The binder covered an arginine-rich stretch of helix and loop, with an exposed tryptophan among the charges, on a DUF488 domain-containing protein from an unclassified Nocardioides.

Target sequence: MFTLHTTSYRHFNPRMGTAIRTSIGHPRWRLPYALDIKLTELMPSRAMLNLPYGEYEDRYLRQLEEVGVEHLEQRFQAIAVAVADTRLVLLCFESLAEPGDWCHRRMFADWWEVQTGEPVRERRGAR

Starting minibinder, 85 residues: QKSKEEEVRELARELAERLIEAFGYDEDEVAARLGNAGPYEQADIVLSYLYSFLRAAEEDPEKEEEAEEADRLLDRLEKASGYHR

Every structure and effect described here was computed, not measured. Edited residues belong to the binder, and the residues they touched belong to the target.

## Variant 1: Arg85→Glu

The binder's terminal Arg85 formed a salt bridge with Glu94, bonded to the Ile24 backbone and lay against Tyr56, Trp102 and His104. Arg85→Glu was predicted to be strongly affinity-enhancing and was kept. Glu85 moved against Arg28, which also gained hydrogen bonds from binder Ser81 and Gly82. An acidic tail may have settled more readily beside this arginine.

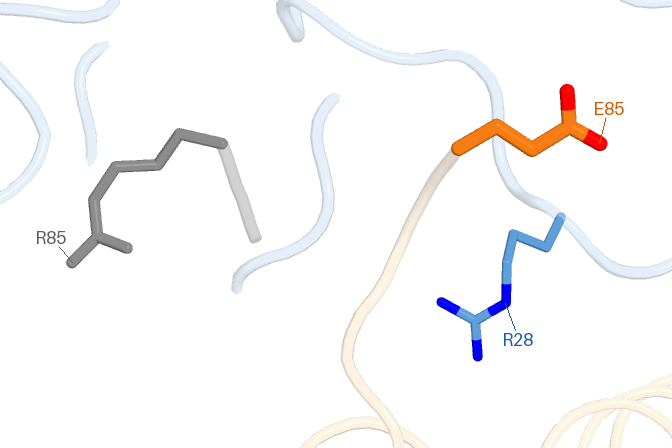
Arg85→Glu beside Arg28, with the old binder laid onto the new pose (old side chain gray, new orange, target blue). Throughout, dashed lines are the polar contacts of just the one model drawn; the text counts only contacts that most of the models share.

## Variant 2: Arg55→Asn, Glu58→Phe, Leu74→Ala

Arg55 touched Pro14 and Pro32, Glu58 touched Asn13 and Gly125, and Leu74 touched Arg10. The edits tightened the binder's modelled grip and were carried forward. Asn55 hydrogen-bonded to the Phe12 backbone, Phe58 grazed Arg124, and Ala74 still met Arg10. Removing an arginine facing a basic surface may have helped, though no edit was isolated.

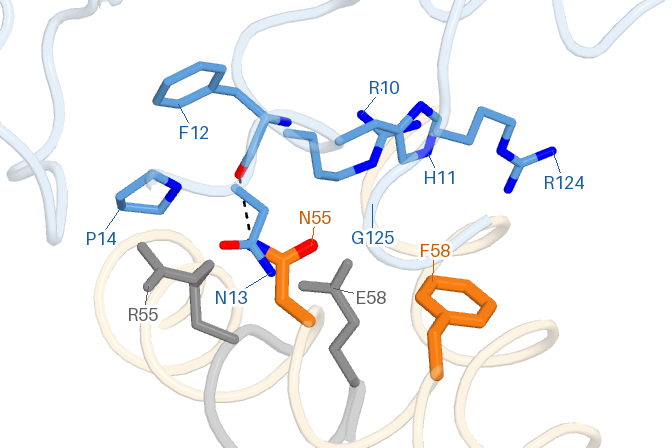
Arg55→Asn and Glu58→Phe near target Phe12, Asn13, Pro14 and Arg124.

## Variant 3: Glu68→His, Ala74→Met

In helix 4, Glu68 brushed Arg124 and Ala74 lay against Arg10. Once both edits were made, the predicted interaction was severely undermined. No reliable pose emerged. Bulk alone is a doubtful explanation, since position 74 had earlier accommodated leucine.

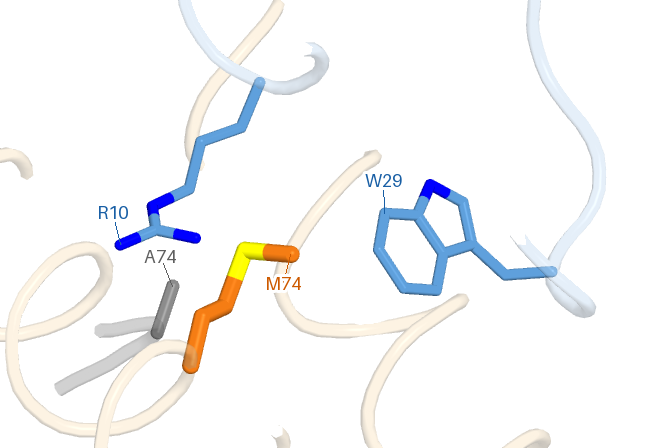
Ala74→Met near target Arg10 and Trp29.

## Variant 4: Asp71→Tyr, Asp75→Met

Both helix 4 aspartates formed salt bridges with Arg10; Asp71 also bonded to His11 and Arg124, and Asp75 to Ser95. In prediction, this variant engaged the target far less strongly than the running best did. The binder sat differently, with Tyr71 against Arg10, Trp29 and Ser95, and Met75 against Phe93. Losing the charge pairs probably unseated it.

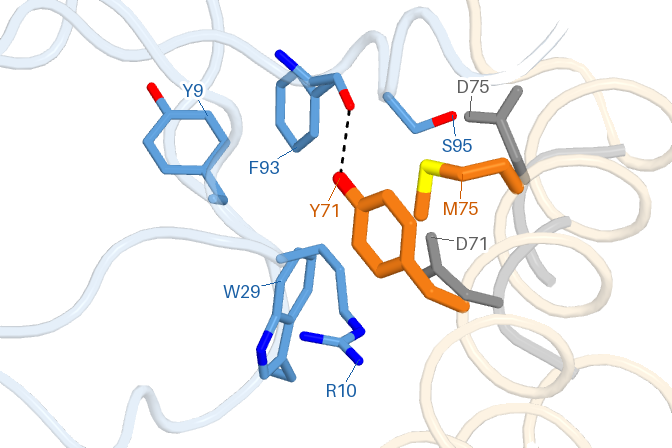
Asp71→Tyr and Asp75→Met near target Arg10, Trp29 and Phe93, with the old binder laid onto the new pose.

## Variant 5: Asn55→Glu, Tyr83→Phe, His84→Arg

Asn55 bonded to the Phe12 backbone, while in the tail Tyr83 met Arg28 and Phe93, and His84 met Gly25 and Phe93. In this binder, the edits reduced predicted binding. Phe83 stayed on Phe93, but Glu55 only skimmed Pro14 and Arg84 found no lasting partner. Either loss could have contributed.

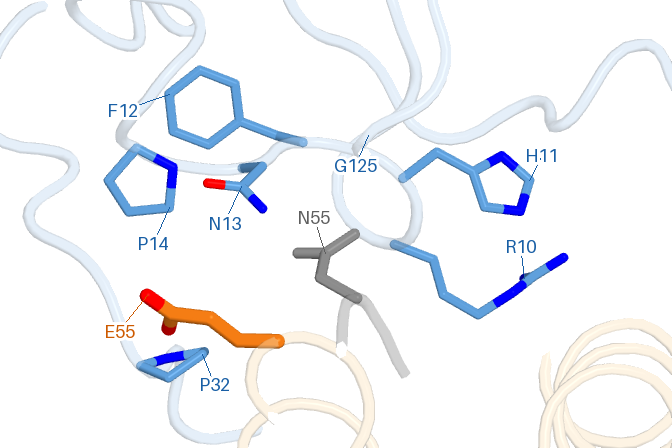
Asn55→Glu near target Phe12, Asn13 and Pro14.

## Variant 6: Tyr51→His, Tyr83→Glu

Tyr51, in helix 3, nestled among Tyr9, Arg10, Trp29, Leu31 and Pro32, while Tyr83 rested on Phe93. The edits were expected to impair binding greatly. The binder could not be placed with confidence, perhaps because a smaller polar ring and a carboxylate covered these largely nonpolar patches poorly.

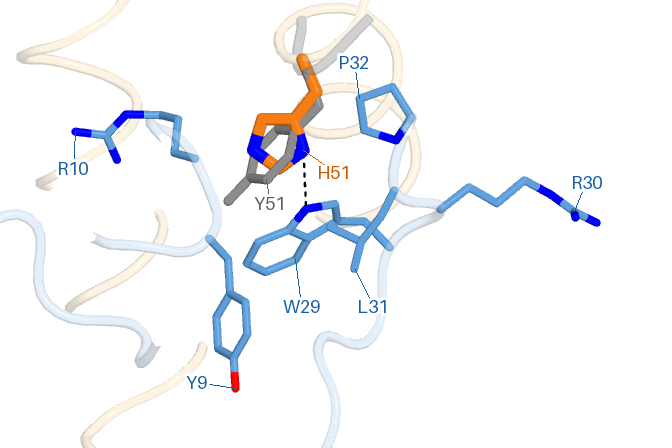
Tyr51→His among target Tyr9, Arg10, Trp29, Leu31 and Pro32.

## Variant 7: Glu59→Met

Glu59, in the loop after helix 3, formed a salt bridge with Arg15. Glu59→Met was computed to be strongly affinity-lowering. Met59 held no stable contact, and binder Ser81 and Gly82 lost their bonds to Arg28. This lone edit suggests that the charge pair mattered, although the tail also changed contacts.

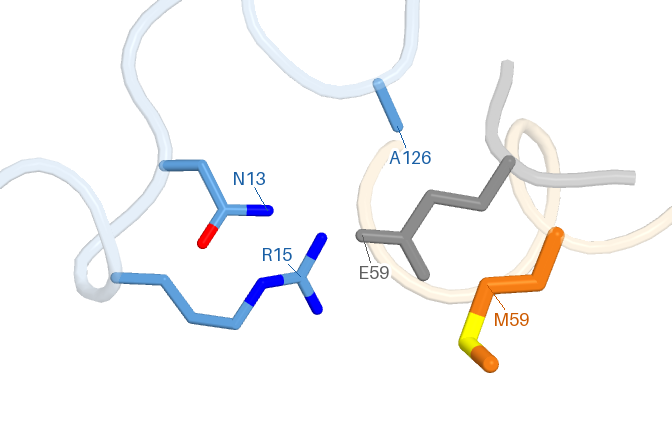
Glu59→Met near target Asn13, Arg15 and Ala126.

## Variant 8: Tyr51→Phe, Phe58→Glu, Tyr83→Glu

Tyr51 hydrogen-bonded to Trp29 and the Arg10 backbone, Phe58 grazed Arg124, and Tyr83 lay on Phe93. So altered, the binder had a much looser predicted grip and no dependable pose. Phenylalanine lacks tyrosine's hydrogen-bonding hydroxyl, but the loss of aromatic rings at 58 and 83 could equally have been responsible.

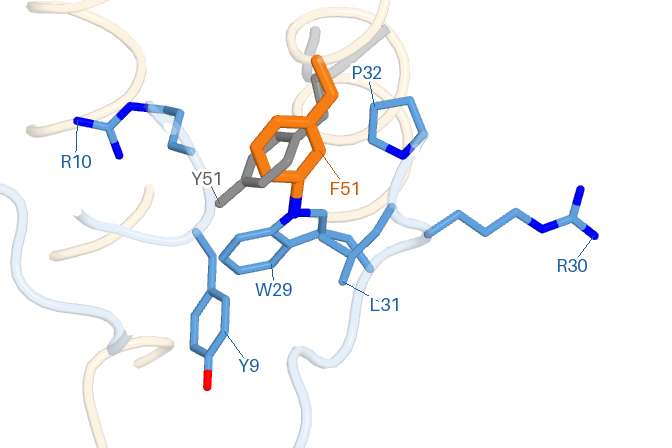
Tyr51→Phe near target Arg10, Trp29 and Pro32.

## Variant 9: Asp44→Ser, Glu78→Ser, Lys79→Phe

Asp44 in helix 3 paired with Arg28, Glu78 in helix 4 paired with Arg10, and both touched Trp29. Lys79 only brushed Glu98 and Asp101. Once these edits were made, the modelled interaction was badly undermined. The pose became uncertain, plausibly because short, neutral serines could not replace the salt bridges.

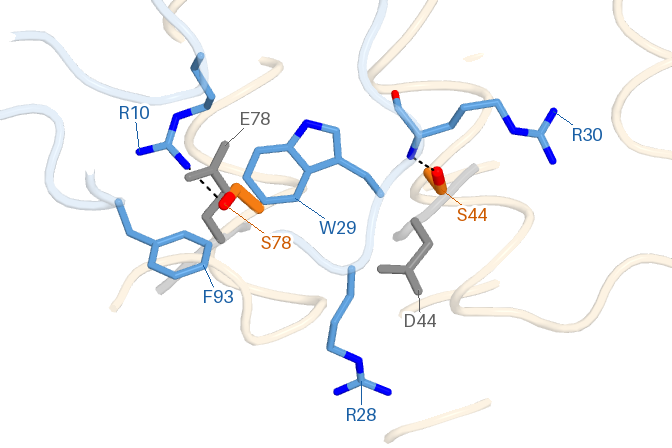
Asp44→Ser and Glu78→Ser near target Arg10, Arg28 and Trp29.

## Variant 10: Lys4→Val, Ser52→Ala

Lys4, in helix 1, had no regular target partner, and Ser52, in helix 3, just reached Pro32. This variant was predicted to engage the target more strongly than the running best, and replaced it. Neither position gained contacts, but binder Asn55 bonded to Asn13 and binder Phe58 reached Met16. Alanine may have steadied its helix, though the contacts left the cause unclear.

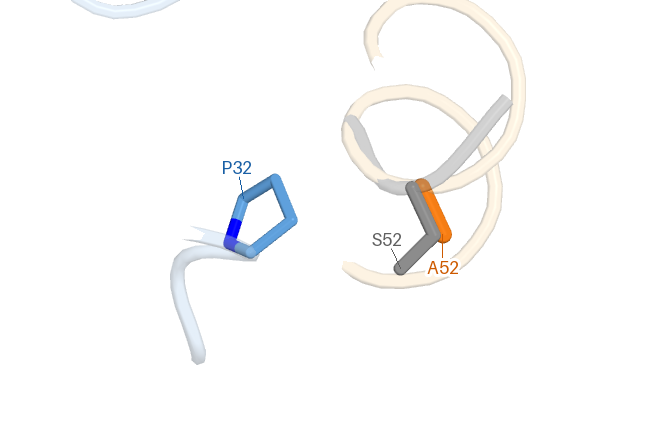
Ser52→Ala beside target Pro32.

## Variant 11: Asp44→Glu, Leu50→Met

Asp44 lay against Arg28 and Trp29, forming a salt bridge with the former, while Leu50 skimmed Arg10. In this binder, the edits did not appreciably alter predicted binding and were not kept. Met50 remained peripheral, and Glu44 retained the packing without the salt bridge, suggesting that this bridge was dispensable here.

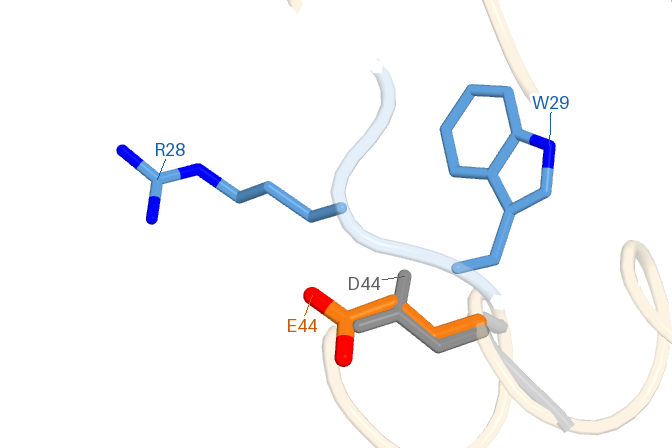
Asp44→Glu beside target Arg28 and Trp29.

## Variant 12: Tyr51→Trp, Glu85→Asp

Tyr51 occupied its site beside Trp29, and Glu85 by now lay on Leu49, near Glu94. By prediction, the edits greatly impaired binding. Trp51 exchanged Tyr9, Trp29 and Leu31 for Phe12, Pro14 and Tyr33, perhaps being too large for the site. Asp85 gained neighbours including Ile24 and His104, so added contacts did not guarantee improvement.

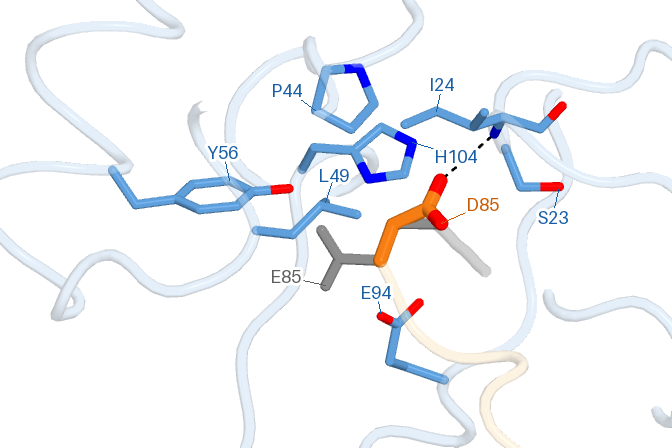
Glu85→Asp near target Ile24, Leu49, Glu94 and His104.

## Variant 13: Phe58→Leu, Asp71→Val

Phe58 lay across Asn13, Arg15, Met16 and Gly125, while Asp71 linked Arg10, His11 and Arg124. The variant was predicted to be strongly affinity-lowering, and its placement was unreliable. Valine cannot reproduce aspartate's polar bonds, and leucine lacks a broad ring, so either edit might explain the drop.

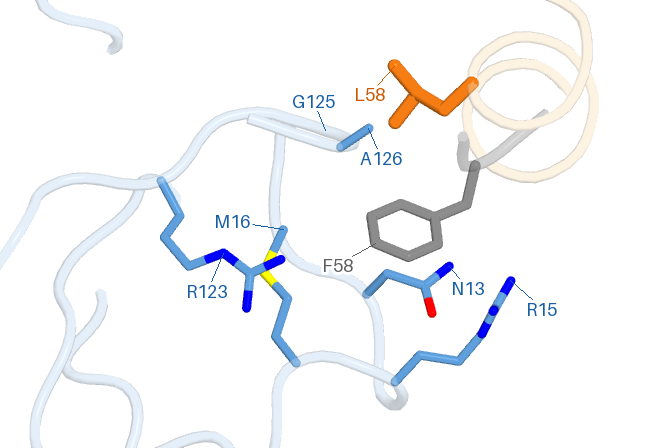
Phe58→Leu near target Asn13, Arg15 and Met16, with the variant laid onto the earlier pose.

## Variant 14: Asp44→Val, Glu78→Trp

Asp44 and Glu78 both touched Trp29 while pairing with Arg28 and Arg10, respectively. The edits sharply loosened the binder's computed grip, leaving no trustworthy pose. As with the serines earlier, removing both acids probably cost charge complementarity, which hydrophobic bulk did not replace.

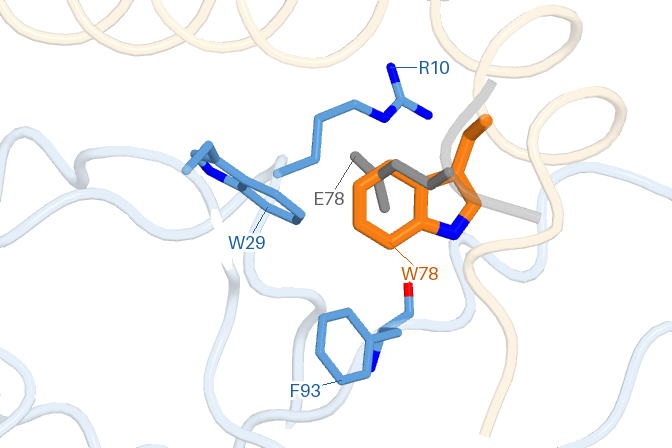
Glu78→Trp near target Arg10, Trp29 and Phe93.

## Variant 15: Leu50→Met, Asp71→Glu, Tyr83→Arg

Leu50 grazed Arg10, Asp71 bonded to Arg10, His11 and Arg124, and Tyr83 covered Trp29 and Phe93. Once the edits were made, the predicted interaction was greatly weakened and the pose unresolved. Met50 had been tolerated before, so suspicion fell on the longer acid at 71 or the positive charge at 83.

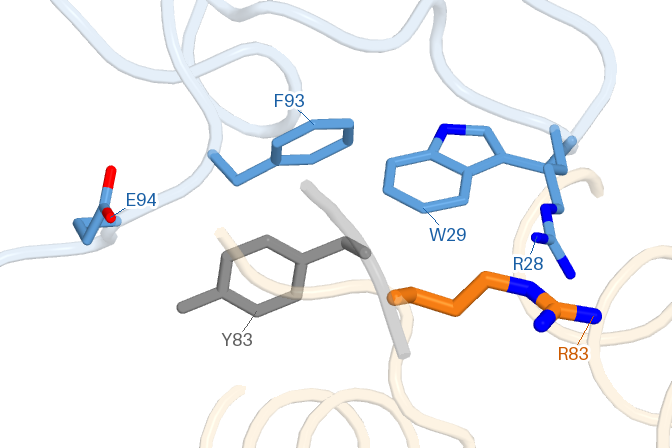
Tyr83→Arg near target Arg28, Trp29 and Phe93.

## Variant 16: Leu47→Phe

Leu47, in helix 3, rested on Trp29. The Leu47→Phe variant was modelled as engaging the target far less strongly than the running best did. Phe47 still met Trp29, but binder Ser48 lost its bond to the Arg30 backbone, and the binder's loop contacts rearranged. The larger ring may have nudged the helix out of position.

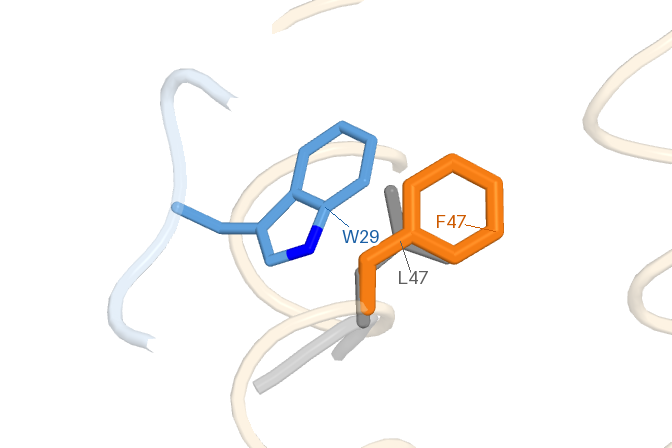
Leu47→Phe beside target Trp29.

## Variant 17: Ala22→Glu, Glu27→Arg

Neither Ala22 in helix 1 nor Glu27 in helix 2 consistently touched the target. In this binder, the edits boosted predicted binding and were carried forward. The new residues also stayed off the interface, although binder Ser81 and Gly82 regained their bonds to Arg28. Direct contacts did not explain the gain.

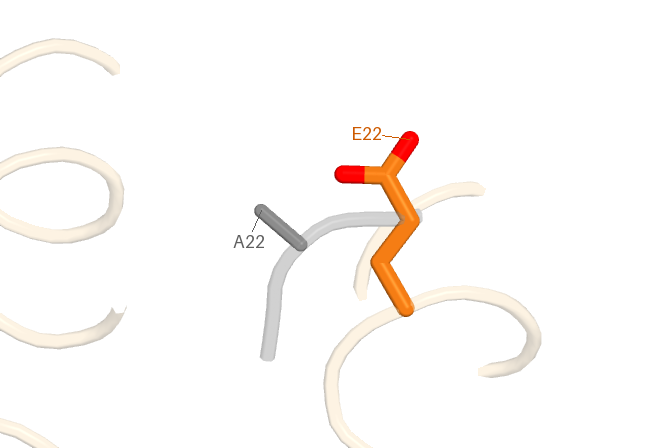
Ala22→Glu, with no target residue close enough to draw.

## Variant 18: Ala67→Gly, Asp71→Pro, Glu78→Ile

Ala67 had no stable target contact, whereas Asp71 and Glu78 both paired with Arg10. The edits were expected to impair binding severely. The pose shifted, with Pro71 on Arg10 and Ile78 on Trp29 and Phe93. The lost salt bridges probably hurt, and glycine and proline may have destabilized helix 4.

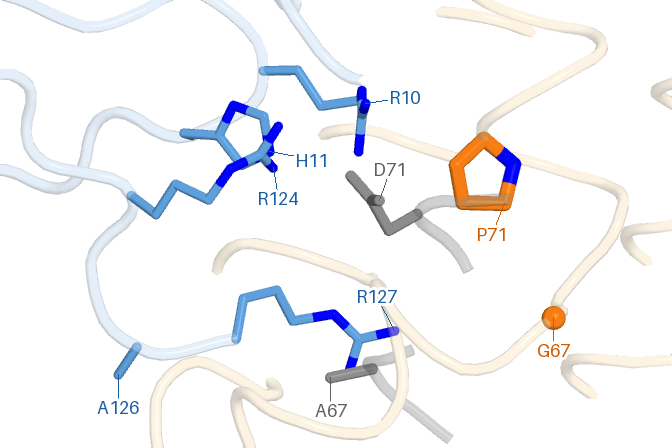
Asp71→Pro and Ala67→Gly near target Arg10, His11 and Arg124.

## Variant 19: Glu78→Asp, Glu85→Tyr

Glu78 paired with Arg10 and touched Trp29, while Glu85 lay against Arg28. The variant was predicted to be affinity-lowering. The shorter Asp78 kept the salt bridge but lost Trp29. Tyr85 moved to Ile24, Gly25 and Leu49, and binder Ser81 and Gly82 released Arg28. Either change could have contributed.

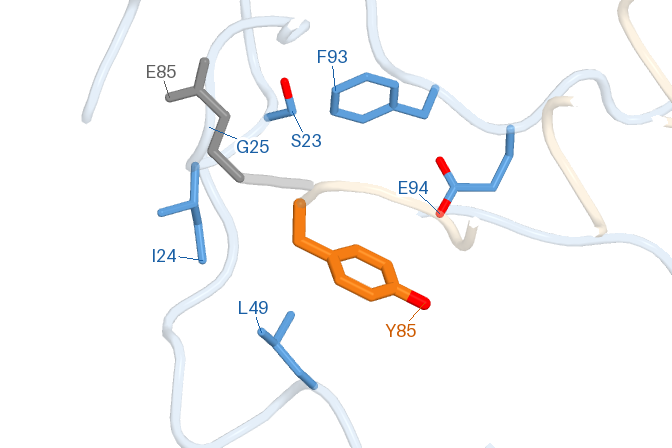
Glu85→Tyr near target Ile24, Gly25 and Leu49, with the old binder laid onto the new pose.

## The resulting design

Variant 17 was the overall best, with far better predicted binding than the start. It carried Lys4→Val, Ala22→Glu, Glu27→Arg, Ser52→Ala, Arg55→Asn, Glu58→Phe, Leu74→Ala and Arg85→Glu.

Final sequence: QKSVEEEVRELARELAERLIEEFGYDRDEVAARLGNAGPYEQADIVLSYLYAFLNAAFEDPEKEEEAEEADRLADRLEKASGYHE

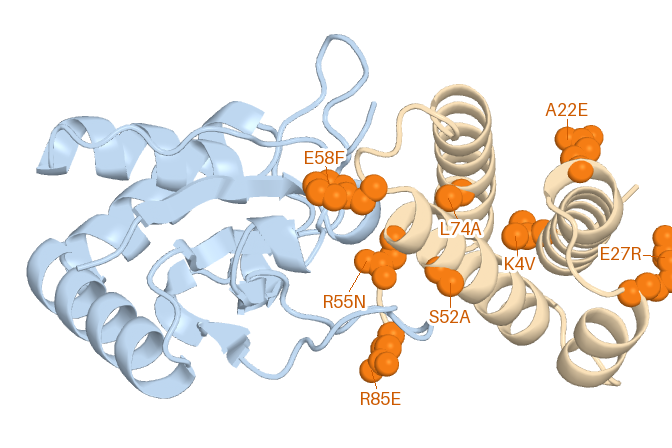
The final complex, with target pale blue, binder pale orange and side chains that differ from the start as orange spheres.

The predictions favored acids facing the target's arginines: binder Asp71, Asp75 and Glu78 around Arg10, Glu59 at Arg15, and Glu85 plus either acid at 44 beside Arg28. They also favored closely fitted packing around target Trp29, from binder Leu47, Tyr51 and Tyr83, with binder Asn55 and Phe58 covering the region around Asn13. Only positions 47, 59 and 85 were tested alone, so the other preferences are less certain. The changes to avoid, by these predictions, were neutralizing the interface acids, enlarging residue 47 or 51, putting a charge at 83 and placing helix breakers in helix 4.